Mutating a Nanobody Against an Actinomycete PIN Domain Protein

The surface covered by the nanobody lay across helices and neighboring loops of a PIN domain-containing protein from Actinomycetes, and it mixed hydrophobic side chains with lysines and accessible backbone groups. All structures and outcomes described here were computed, and none was measured in an assay.

Target sequence: MRNVIFLDTSVVCNIIPVPGLDQNSEEIKLEMANQMKSGTDFILPITTVIETGNHIAQVPNGDLRRTTAERFRSTLQMVIEGKAPWILHDIPWDKDFLMRFLAGAGTGSTYVEHATSQVGAGDLCILTEREQYADRTGINAGIWTLDRGLDAYNL

Starting nanobody sequence: QVQLQESGGGLVQPGGSLRLSCAASGRDATINAMSWFRQAPGKEREFVAVAIGVPDLTFYADSVQGRFTVSRDDAKNTVYLQMNSLKPEDTAVYYCAILVFTGDRPRADYWGQGTQVTVSA

Co-folded model of the target and the binder:
Amino acid sequence: MRNVIFLDTSVVCNIIPVPGLDQNSEEIKLEMANQMKSGTDFILPITTVIETGNHIAQVPNGDLRRTTAERFRSTLQMVIEGKAPWILHDIPWDKDFLMRFLAGAGTGSTYVEHATSQVGAGDLCILTEREQYADRTGINAGIWTLDRGLDAYNL
Amino acid sequence: QVQLQESGGGLVQPGGSLRLSCAASGRDATINAMSWFRQAPGKEREFVAVAIGVPDLTFYADSVQGRFTVSRDDAKNTVYLQMNSLKPEDTAVYYCAILVFTGDRPRADYWGQGTQVTVSA
Repeated sequence: MRNVIFLDTSVVCNIIPVPGLDQNSEEIKLEMANQMKSGTDFILPITTVIETGNHIAQVPNGDLRRTTAERFRSTLQMVIEGKAPWILHDIPWDKDFLMRFLAGAGTGSTYVEHATSQVGAGDLCILTEREQYADRTGINAGIWTLDRGLDAYNL
Repeated sequence: QVQLQESGGGLVQPGGSLRLSCAASGRDATINAMSWFRQAPGKEREFVAVAIGVPDLTFYADSVQGRFTVSRDDAKNTVYLQMNSLKPEDTAVYYCAILVFTGDRPRADYWGQGTQVTVSA
């Protein structure tokens, strides 16, 4: 049985690591190693890339910002080449994606309801991507996050 | 193309130590995940350890956890396996491999020729 987990921004920031957002780095790296030993596949969503990049751009110290960006660039290059243990999920940005997003990605709440409750669009995009993944593959992927809002839908 | 050359194997007494090296060569090769496997006579090849550069991760088979340490020297495209507290059951041919991750289970794309480790009284 294949186990699949979507990586959110809080996890990736600990792995890179991003200064100021890396308080759980040792714990998260250990858990990732354990999951890999169990045969888990990790998916890197586009919104995680965007949000991690935004956090890196806000690192206050210019030298740290540059070296962190270089680590992130190198990580993404290895993912592109199939040499890192994170998989790209090729999701078309199309009508089906947006329809699912607006309907709330199967959470029982619409986009408007989520936004009203201060749930970010990036989180809802990850949930939308997971719903499409489940429909295409039959696999109910997990979401690995330290964020309480996104973790509530990790079922 | 990438070529892998293992070295450092040999005969050692129980409780002893050995350090294996695996040097990678090849034009334009970017090497991220280098791993060690081993194969005892009559047994299947089994995973021992892996060093992933990006993200920076290492992990080990349960049978060697705490006794073996994997490390890398990116400047030399070399991975090392420090083997301490060696036991007779560690006797095997040790291979290094480059792993790739393409949406399925990790696969080894390139293998070295292997180096023999023998642990006996």

Residues are numbered sequentially along each chain, not by an antibody convention. Initially, the binder's CDR1 lay against target Met78 and Lys83, while CDR2 reached from the helix bearing Lys29 through Lys37 across to Ser74, Thr75, Pro85 and Trp86. Framework residues met target Lys37, and CDR3 rested on the loop from Gly82 to Pro85. Each variant was made from, and compared with, the best design so far.

1. Mutating binder Thr30 to Asn in CDR1 was predicted to be tolerated, with no appreciable change. Threonine had packed against target Met78 and hydrogen-bonded through its backbone to Lys83, whereas asparagine only grazed Met78, Glu81 and Lys83. Those contacts therefore seemed to contribute little. The starting design was kept.

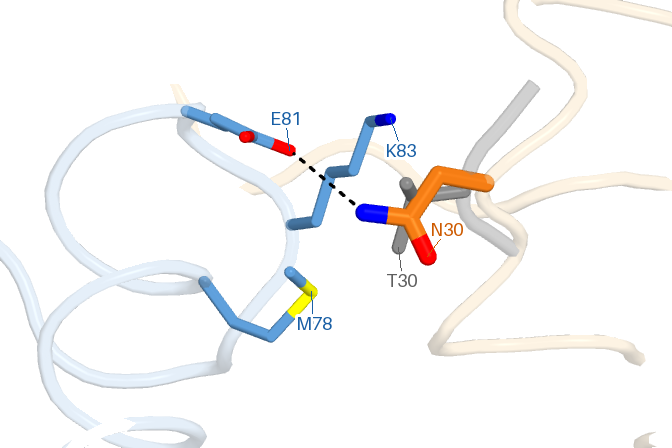
Binder Thr30 to Asn beside target Met78, Glu81 and Lys83, with the old side chain gray, the new one orange and target residues blue. These views use one predicted model apiece and draw its polar contacts as dashes; only those that persist from model to model count as bonds in the text.

2. Changing binder Phe101 to Pro in CDR3 was predicted to destabilize the complex. The phenylalanine had rested on target Met36, Lys83, Ala84 and Pro85, with a main-chain hydrogen bond to Gly82. The variant could not be placed reliably and was dropped. Proline lacks both an aromatic ring and a backbone NH, and either absence could have mattered.

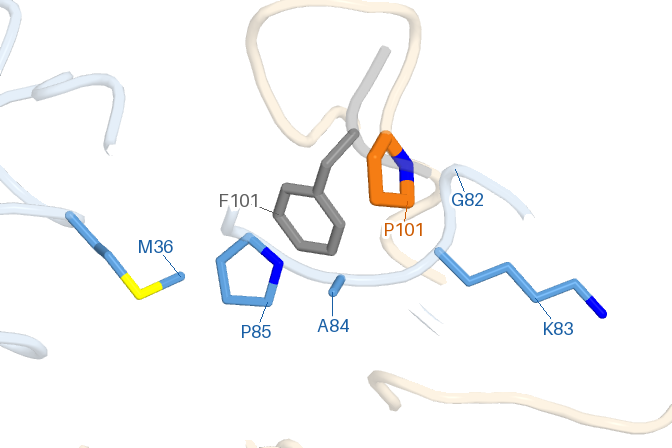
Binder Phe101 to Pro, with target Met36 and Gly82 through Pro85.

3. The mutation of binder Thr58 to Gly in CDR2 gave a large predicted loss and was discarded. No dependable binding arrangement emerged, although threonine had only brushed target Ala33. So light a contact does not explain the result, but glycine's flexibility may have loosened this part of CDR2.

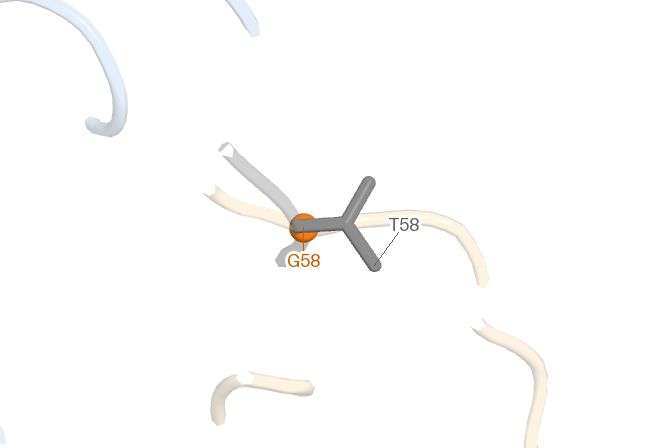
Binder Thr58 to Gly, with no target residue near enough to draw.

4. Binder Val54 to Tyr in CDR2, together with Val100 to Arg in CDR3, was predicted to stabilize the complex greatly. Val54 had packed on target Ser74 and Thr75. The longer tyrosine lay against Arg71, Thr75 and Met78 and hydrogen-bonded to Thr75 and the backbone of Ile15 and Ile16. Arg100 reached the backbone of target Glu81 with a hydrogen bond, where valine had merely skimmed Gly82. Binder Asp104 also gained a salt bridge to target Arg136, while Thr30 lost its hold. Both new side chains plausibly helped by reaching polar groups that valine could not, though their shares were not separated. This became the best design so far.

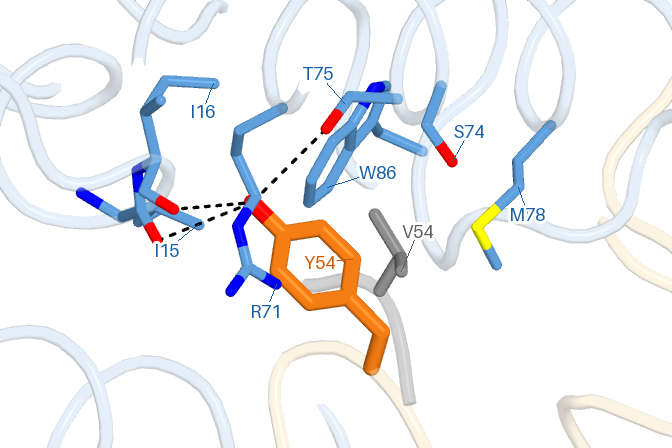
Binder Val54 to Tyr among target Ile15, Ile16, Arg71, Ser74, Thr75 and Met78.

5. Combining binder Asn32 to Tyr, Pro55 to Ala and Arg105 to His, one in each CDR, was computed to be highly unfavorable. Asn32 had packed on target Met78 and Lys83 and hydrogen-bonded to the Lys83 backbone. Pro55 had fitted against target Ile15, Pro85 and Trp86, and Arg105 had lain against the like-charged Arg2. With no trustworthy model of the variant, crowding by tyrosine and loss of the rigid proline remained only possible causes. None of the mutations was retained.

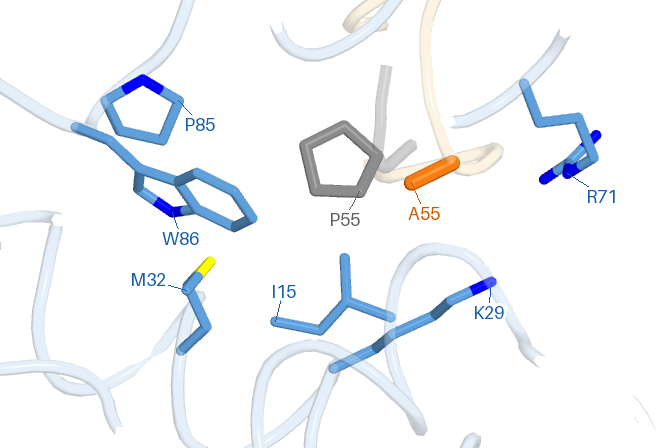
Binder Pro55 to Ala, with target Ile15, Pro85, Trp86 and nearby residues.

6. With binder Asp56 to Glu in CDR2, predicted stability was essentially unchanged. Aspartate had made no persistent contact, and the longer glutamate just reached target Lys29. Keeping the charge at a peripheral position apparently altered little, and the mutation was not adopted.

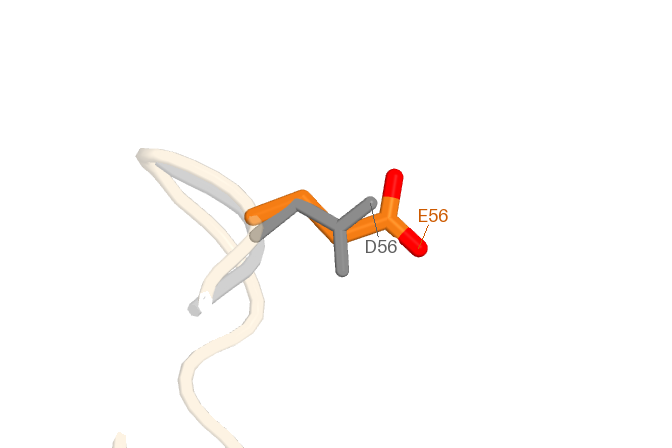
Binder Asp56 to Glu, with no target residue within drawing range.

7. Binder Phe59 to Tyr in CDR2, with Phe101 to Ile and Arg105 to Thr in CDR3, was predicted to be severely damaging. Phe59 had covered target Ala33, Met36 and Lys37, Phe101 had lain over Met36 and the Gly82 to Pro85 loop, and Arg105 had adjoined Arg2. The variant's placement was uncertain, and it was set aside. As in variant 2, the ring at position 101 had been removed, which suggested a cause without isolating it.

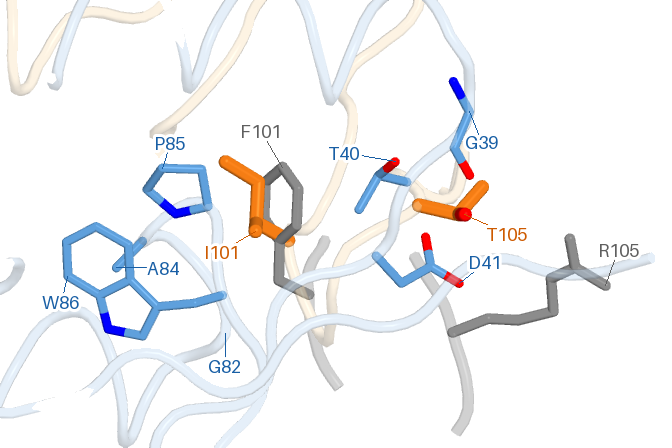
Binder Phe101 to Ile and Arg105 to Thr, laid onto the earlier design's pose, with target Gly39 through Asp41, Gly82 and Ala84 through Trp86.

8. Pairing binder Thr30 to Gly with Phe59 to Tyr was computed to be about neutral. Gly30 hydrogen-bonded through its backbone to target Lys83, an interaction that needs no side chain, and Tyr59 covered Ala33, Met36 and Lys37 as phenylalanine had. By inference, the loss in variant 7 owed more to its CDR3 mutations. The best design so far stood.

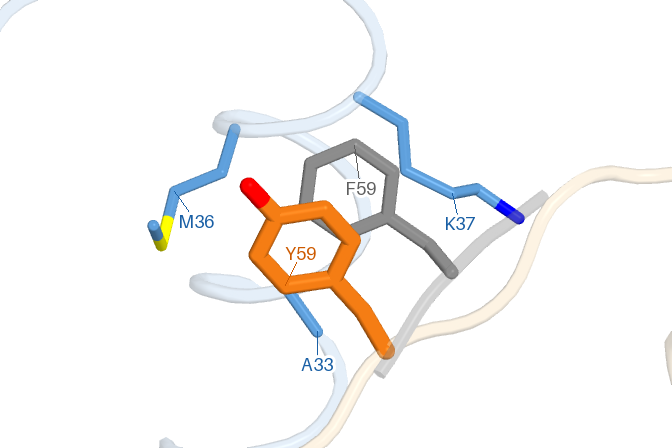
Binder Phe59 to Tyr against target Ala33, Met36 and Lys37.

9. Mutating binder Leu57 to Val, Phe59 to Trp and Arg105 to Gln produced a predicted loss. The shorter Val57 touched target Met32 and Ala33 but gave up leucine's contact with Lys29, while Trp59 occupied the same patch as phenylalanine. Gln105 left target Arg2, relieving the like-charge approach but also removing packing, and the salt bridge from binder Asp104 to target Arg136 disappeared. No single mutation could be blamed, and none was carried forward.

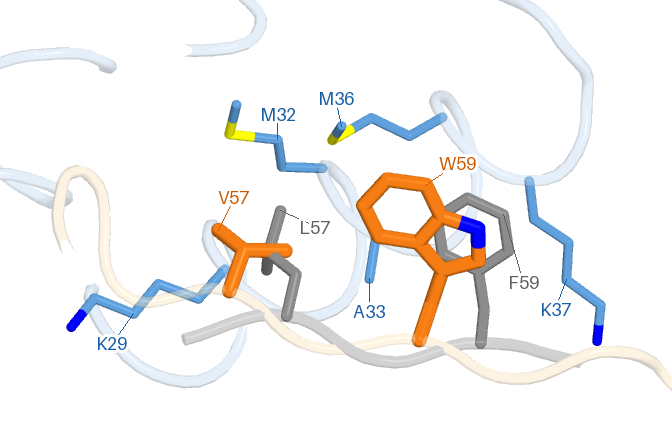
Binder Phe59 to Trp and Leu57 to Val along target Lys29, Met32, Ala33, Met36 and Lys37.

10. Binder Asp104 to Ile in CDR3 was computed to be unfavorable. Aspartate had formed a backbone hydrogen bond to target Arg2 and a salt bridge to Arg136. Isoleucine simply packed on Arg2, and nearby binder Pro106 lost contact with target Asp41 and Ile87. A bulky hydrophobic group seemed ill suited to these polar surroundings, and aspartate stayed.

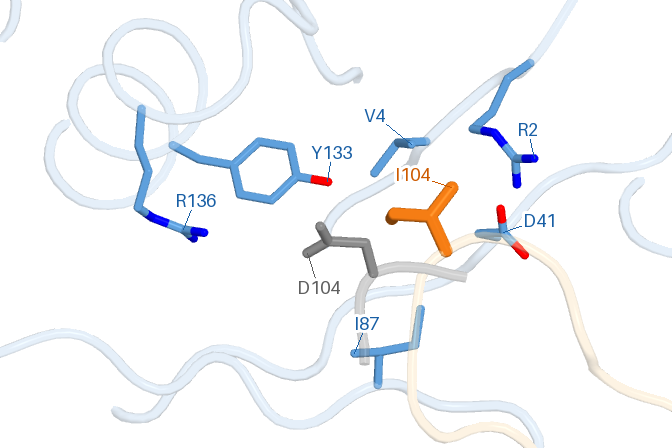
Binder Asp104 to Ile near target Arg2, Asp41, Ile87 and Arg136.

11. Binder Leu99 to Val, Gly103 to Arg and Pro106 to Gly, all in CDR3, were together predicted to destabilize the complex sharply. Position 99 lost a faint touch on target Gly82. Where Gly103 had grazed target Ile87, arginine brought a positive charge close to Arg136, whose salt bridge with binder Asp104 was lost. Gly106 gave up most of proline's packing on target Asp41 and Ile87. Repulsion and a more flexible loop may both have contributed, and the variant was abandoned.

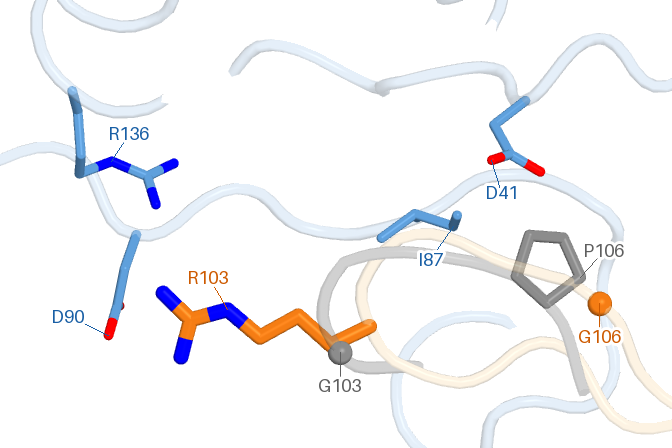
Binder Gly103 to Arg and Pro106 to Gly, with target Asp41, Ile87, Asp90 and Arg136.

12. The mutation of binder Asp104 to Ser was predicted to be advantageous. The residue left target Arg2 and Arg136 and settled against Asp41 and Pro85, hydrogen-bonding to the backbone of Phe42 and Pro85 and, through its own backbone, to Asp41. Binder Thr30 regained its original contacts, although Tyr54 lost its bonds to target Ile15 and Ile16. Serine and isoleucine had both sacrificed the salt bridge, so the difference probably lay in a small hydroxyl group fitting against the target's main chain. This variant became the best design so far.

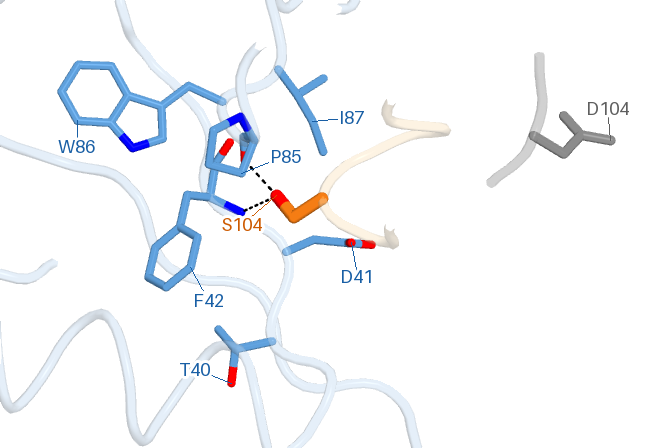
Binder Asp104 to Ser, with the old binder laid onto the new pose, beside target Asp41, Phe42 and Pro85.

13. Introducing binder Thr30 to Gln and Arg105 to Leu led to a large predicted loss. Gln30 lost threonine's grip on target Met78 and Lys83, and binder Asp28 lost a salt bridge to Lys83. Leu105 packed on target Arg2, whereas arginine had lightly touched Gly39, and binder Ser104 lost its bonds to target Phe42 and Pro85. Since position 30 had accepted other residues, disturbance of CDR3 was the likelier, though unproven, cause. Neither mutation was kept.

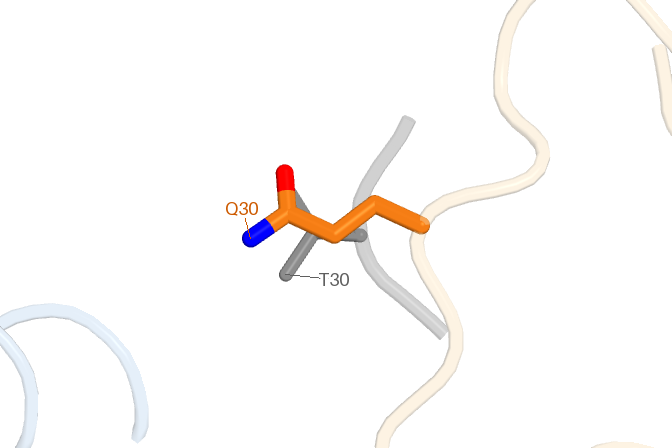
Binder Thr30 to Gln, with the old binder laid onto the new pose and no target residue close enough to show.

14. Binder Asp56 to Glu with Leu99 to Ile was predicted to be tolerated, bringing neither gain nor loss. Asp56 had by then formed a salt bridge and a backbone hydrogen bond to target Lys29, which glutamate scarcely touched. Neither residue at position 99 had a lasting target contact. The salt bridge appeared dispensable, and the best design so far was unchanged.

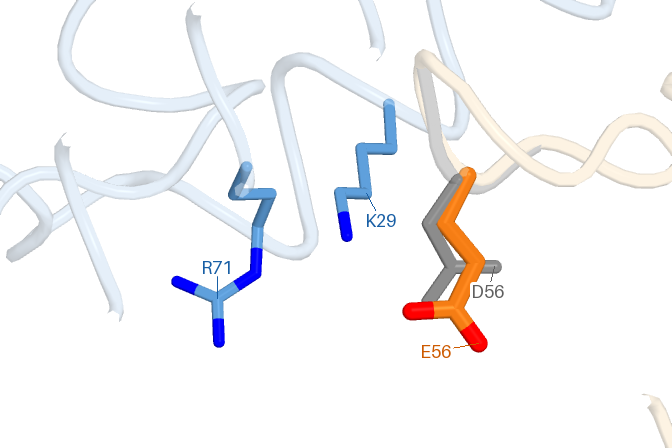
Binder Asp56 to Glu, with target Lys29 and Arg71.

15. Binder Ala29 to Ser in CDR1, with Asp56 to Glu and Leu57 to Ile in CDR2, was computed to be favorable. Position 29 remained clear of the target, and Glu56 kept the salt bridge to target Lys29. Ile57 preserved leucine's packing on Lys29 and Met32 and added Ala33, while binder Ile52 regained target Met36. Glutamate had earlier made no difference, so a closer fit of isoleucine to the helix was a reasonable explanation, though an indirect effect of serine was not excluded. All three mutations entered the best design so far.

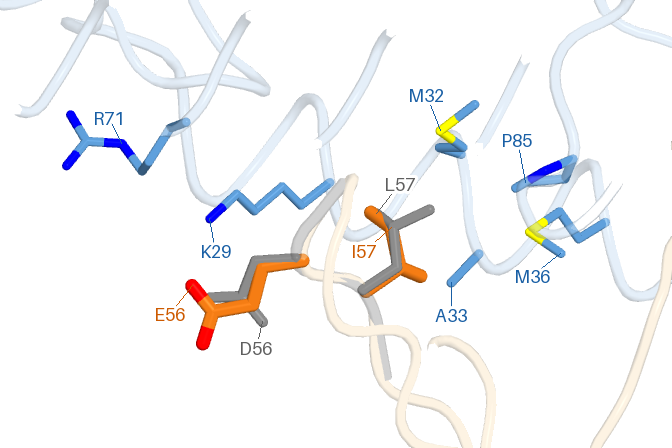
Binder Leu57 to Ile and Asp56 to Glu near target Lys29, Met32, Ala33 and Met36.

16. On its own, binder Phe59 to Tyr left the complex about as stable as before in the prediction. The ring again lay on target Ala33, Met36 and Lys37, and the added hydroxyl formed no hydrogen bond with the target. This patch seemed to accept either ring, and phenylalanine was retained.

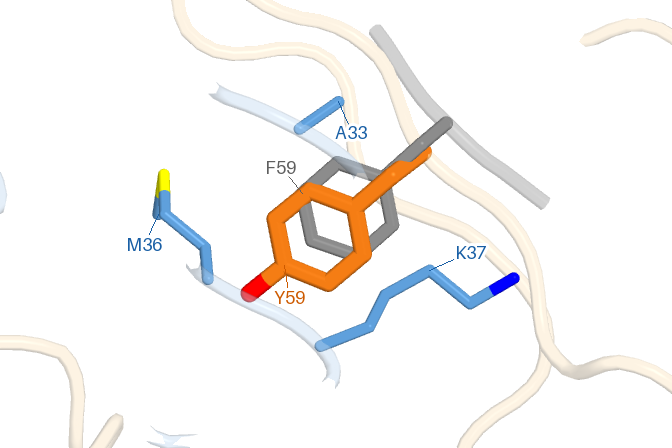
Binder Phe59 to Tyr over target Ala33, Met36 and Lys37.

17. Changing binder Pro106 to Glu was predicted to be damaging. Neither residue contacted the target consistently in this background, so direct contacts offered no explanation. Farther away, binder Tyr54 recovered hydrogen bonds while Thr30 and Ile52 lost packing. Proline may have helped by restraining CDR3, and it was left in place.

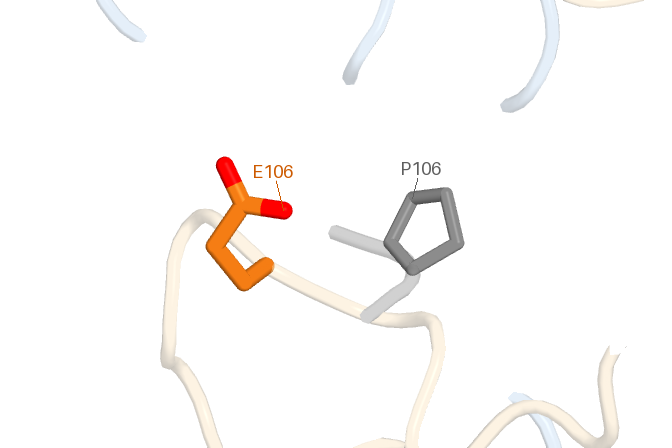
Binder Pro106 to Glu, with the old binder laid onto the new pose and no target residue near enough to appear.

18. Binder Ile52 to Val, Glu56 to Lys and Ile57 to Trp, all in CDR2, were computed to be strongly unfavorable in combination. Ile52 had bridged target Met36 and Pro85, Glu56 had paired with Lys29, and Ile57 had fitted against Lys29, Met32 and Ala33. No convincing complex was obtained, and the variant was dropped. Reduced packing, a lysine facing a lysine and an oversized ring were all possible causes.

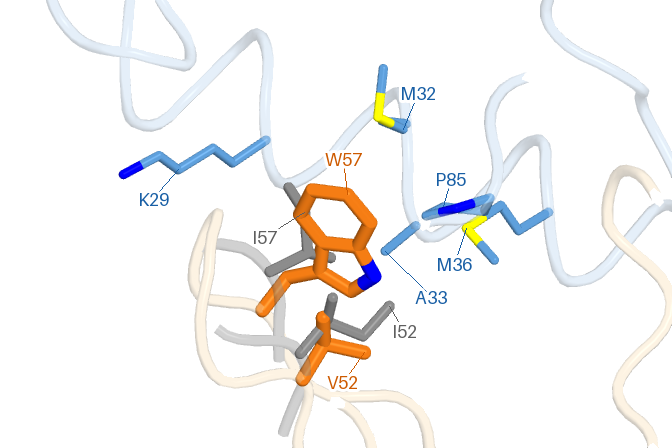
Binder Ile57 to Trp and Ile52 to Val, with target Lys29, Met32, Ala33, Met36 and Pro85.

The best design overall was variant 15, which carried Ala29 to Ser, Val54 to Tyr, Asp56 to Glu, Leu57 to Ile, Val100 to Arg and Asp104 to Ser. Its interface was modelled with confidence and represented a large predicted gain over the start.

Final nanobody sequence: QVQLQESGGGLVQPGGSLRLSCAASGRDSTINAMSWFRQAPGKEREFVAVAIGYPEITFYADSVQGRFTVSRDDAKNTVYLQMNSLKPEDTAVYYCAILRFTGSRPRADYWGQGTQVTVSA

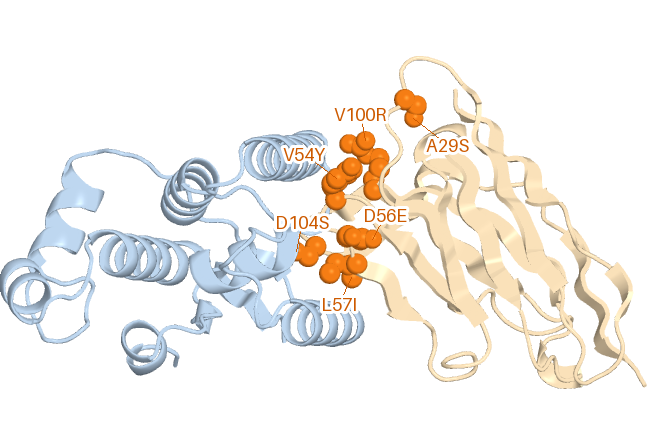
The whole final complex, with the target pale blue, the binder pale orange and side chains that differ from the start as orange spheres.

Against this target, the predictions favored hydrophobic packing from CDR2 combined with hydrogen bonds to the target's backbone. The helix from Lys29 to Lys37 suited binder Ile57 and either Phe or Tyr at 59, with framework Tyr60 and Asp62 engaging target Lys37. Binder Ile52, Pro55 and aromatic Phe101 covered the hydrophobic surface around target Pro85 and Trp86, and Asn32 bonded to the Lys83 backbone. The largest gain came jointly from Tyr54, packed near target Arg71 and Thr75, and Arg100, reaching the Glu81 backbone. Position 104 did best with a small hydroxyl side chain directed at the backbone of target Phe42 and Pro85. Binder position 56 accepted either acid, and position 30 accepted Thr, Asn or Gly.

The predictions disfavored Gly at binder position 58, Pro at 101, Ile at 104 and Glu at 106, even though positions 58 and 106 had little direct contact. On the weaker evidence of combined mutations, they also argued against replacing Arg105, putting a very bulky ring at 57, or placing positive charge opposite target Lys29 or Arg136.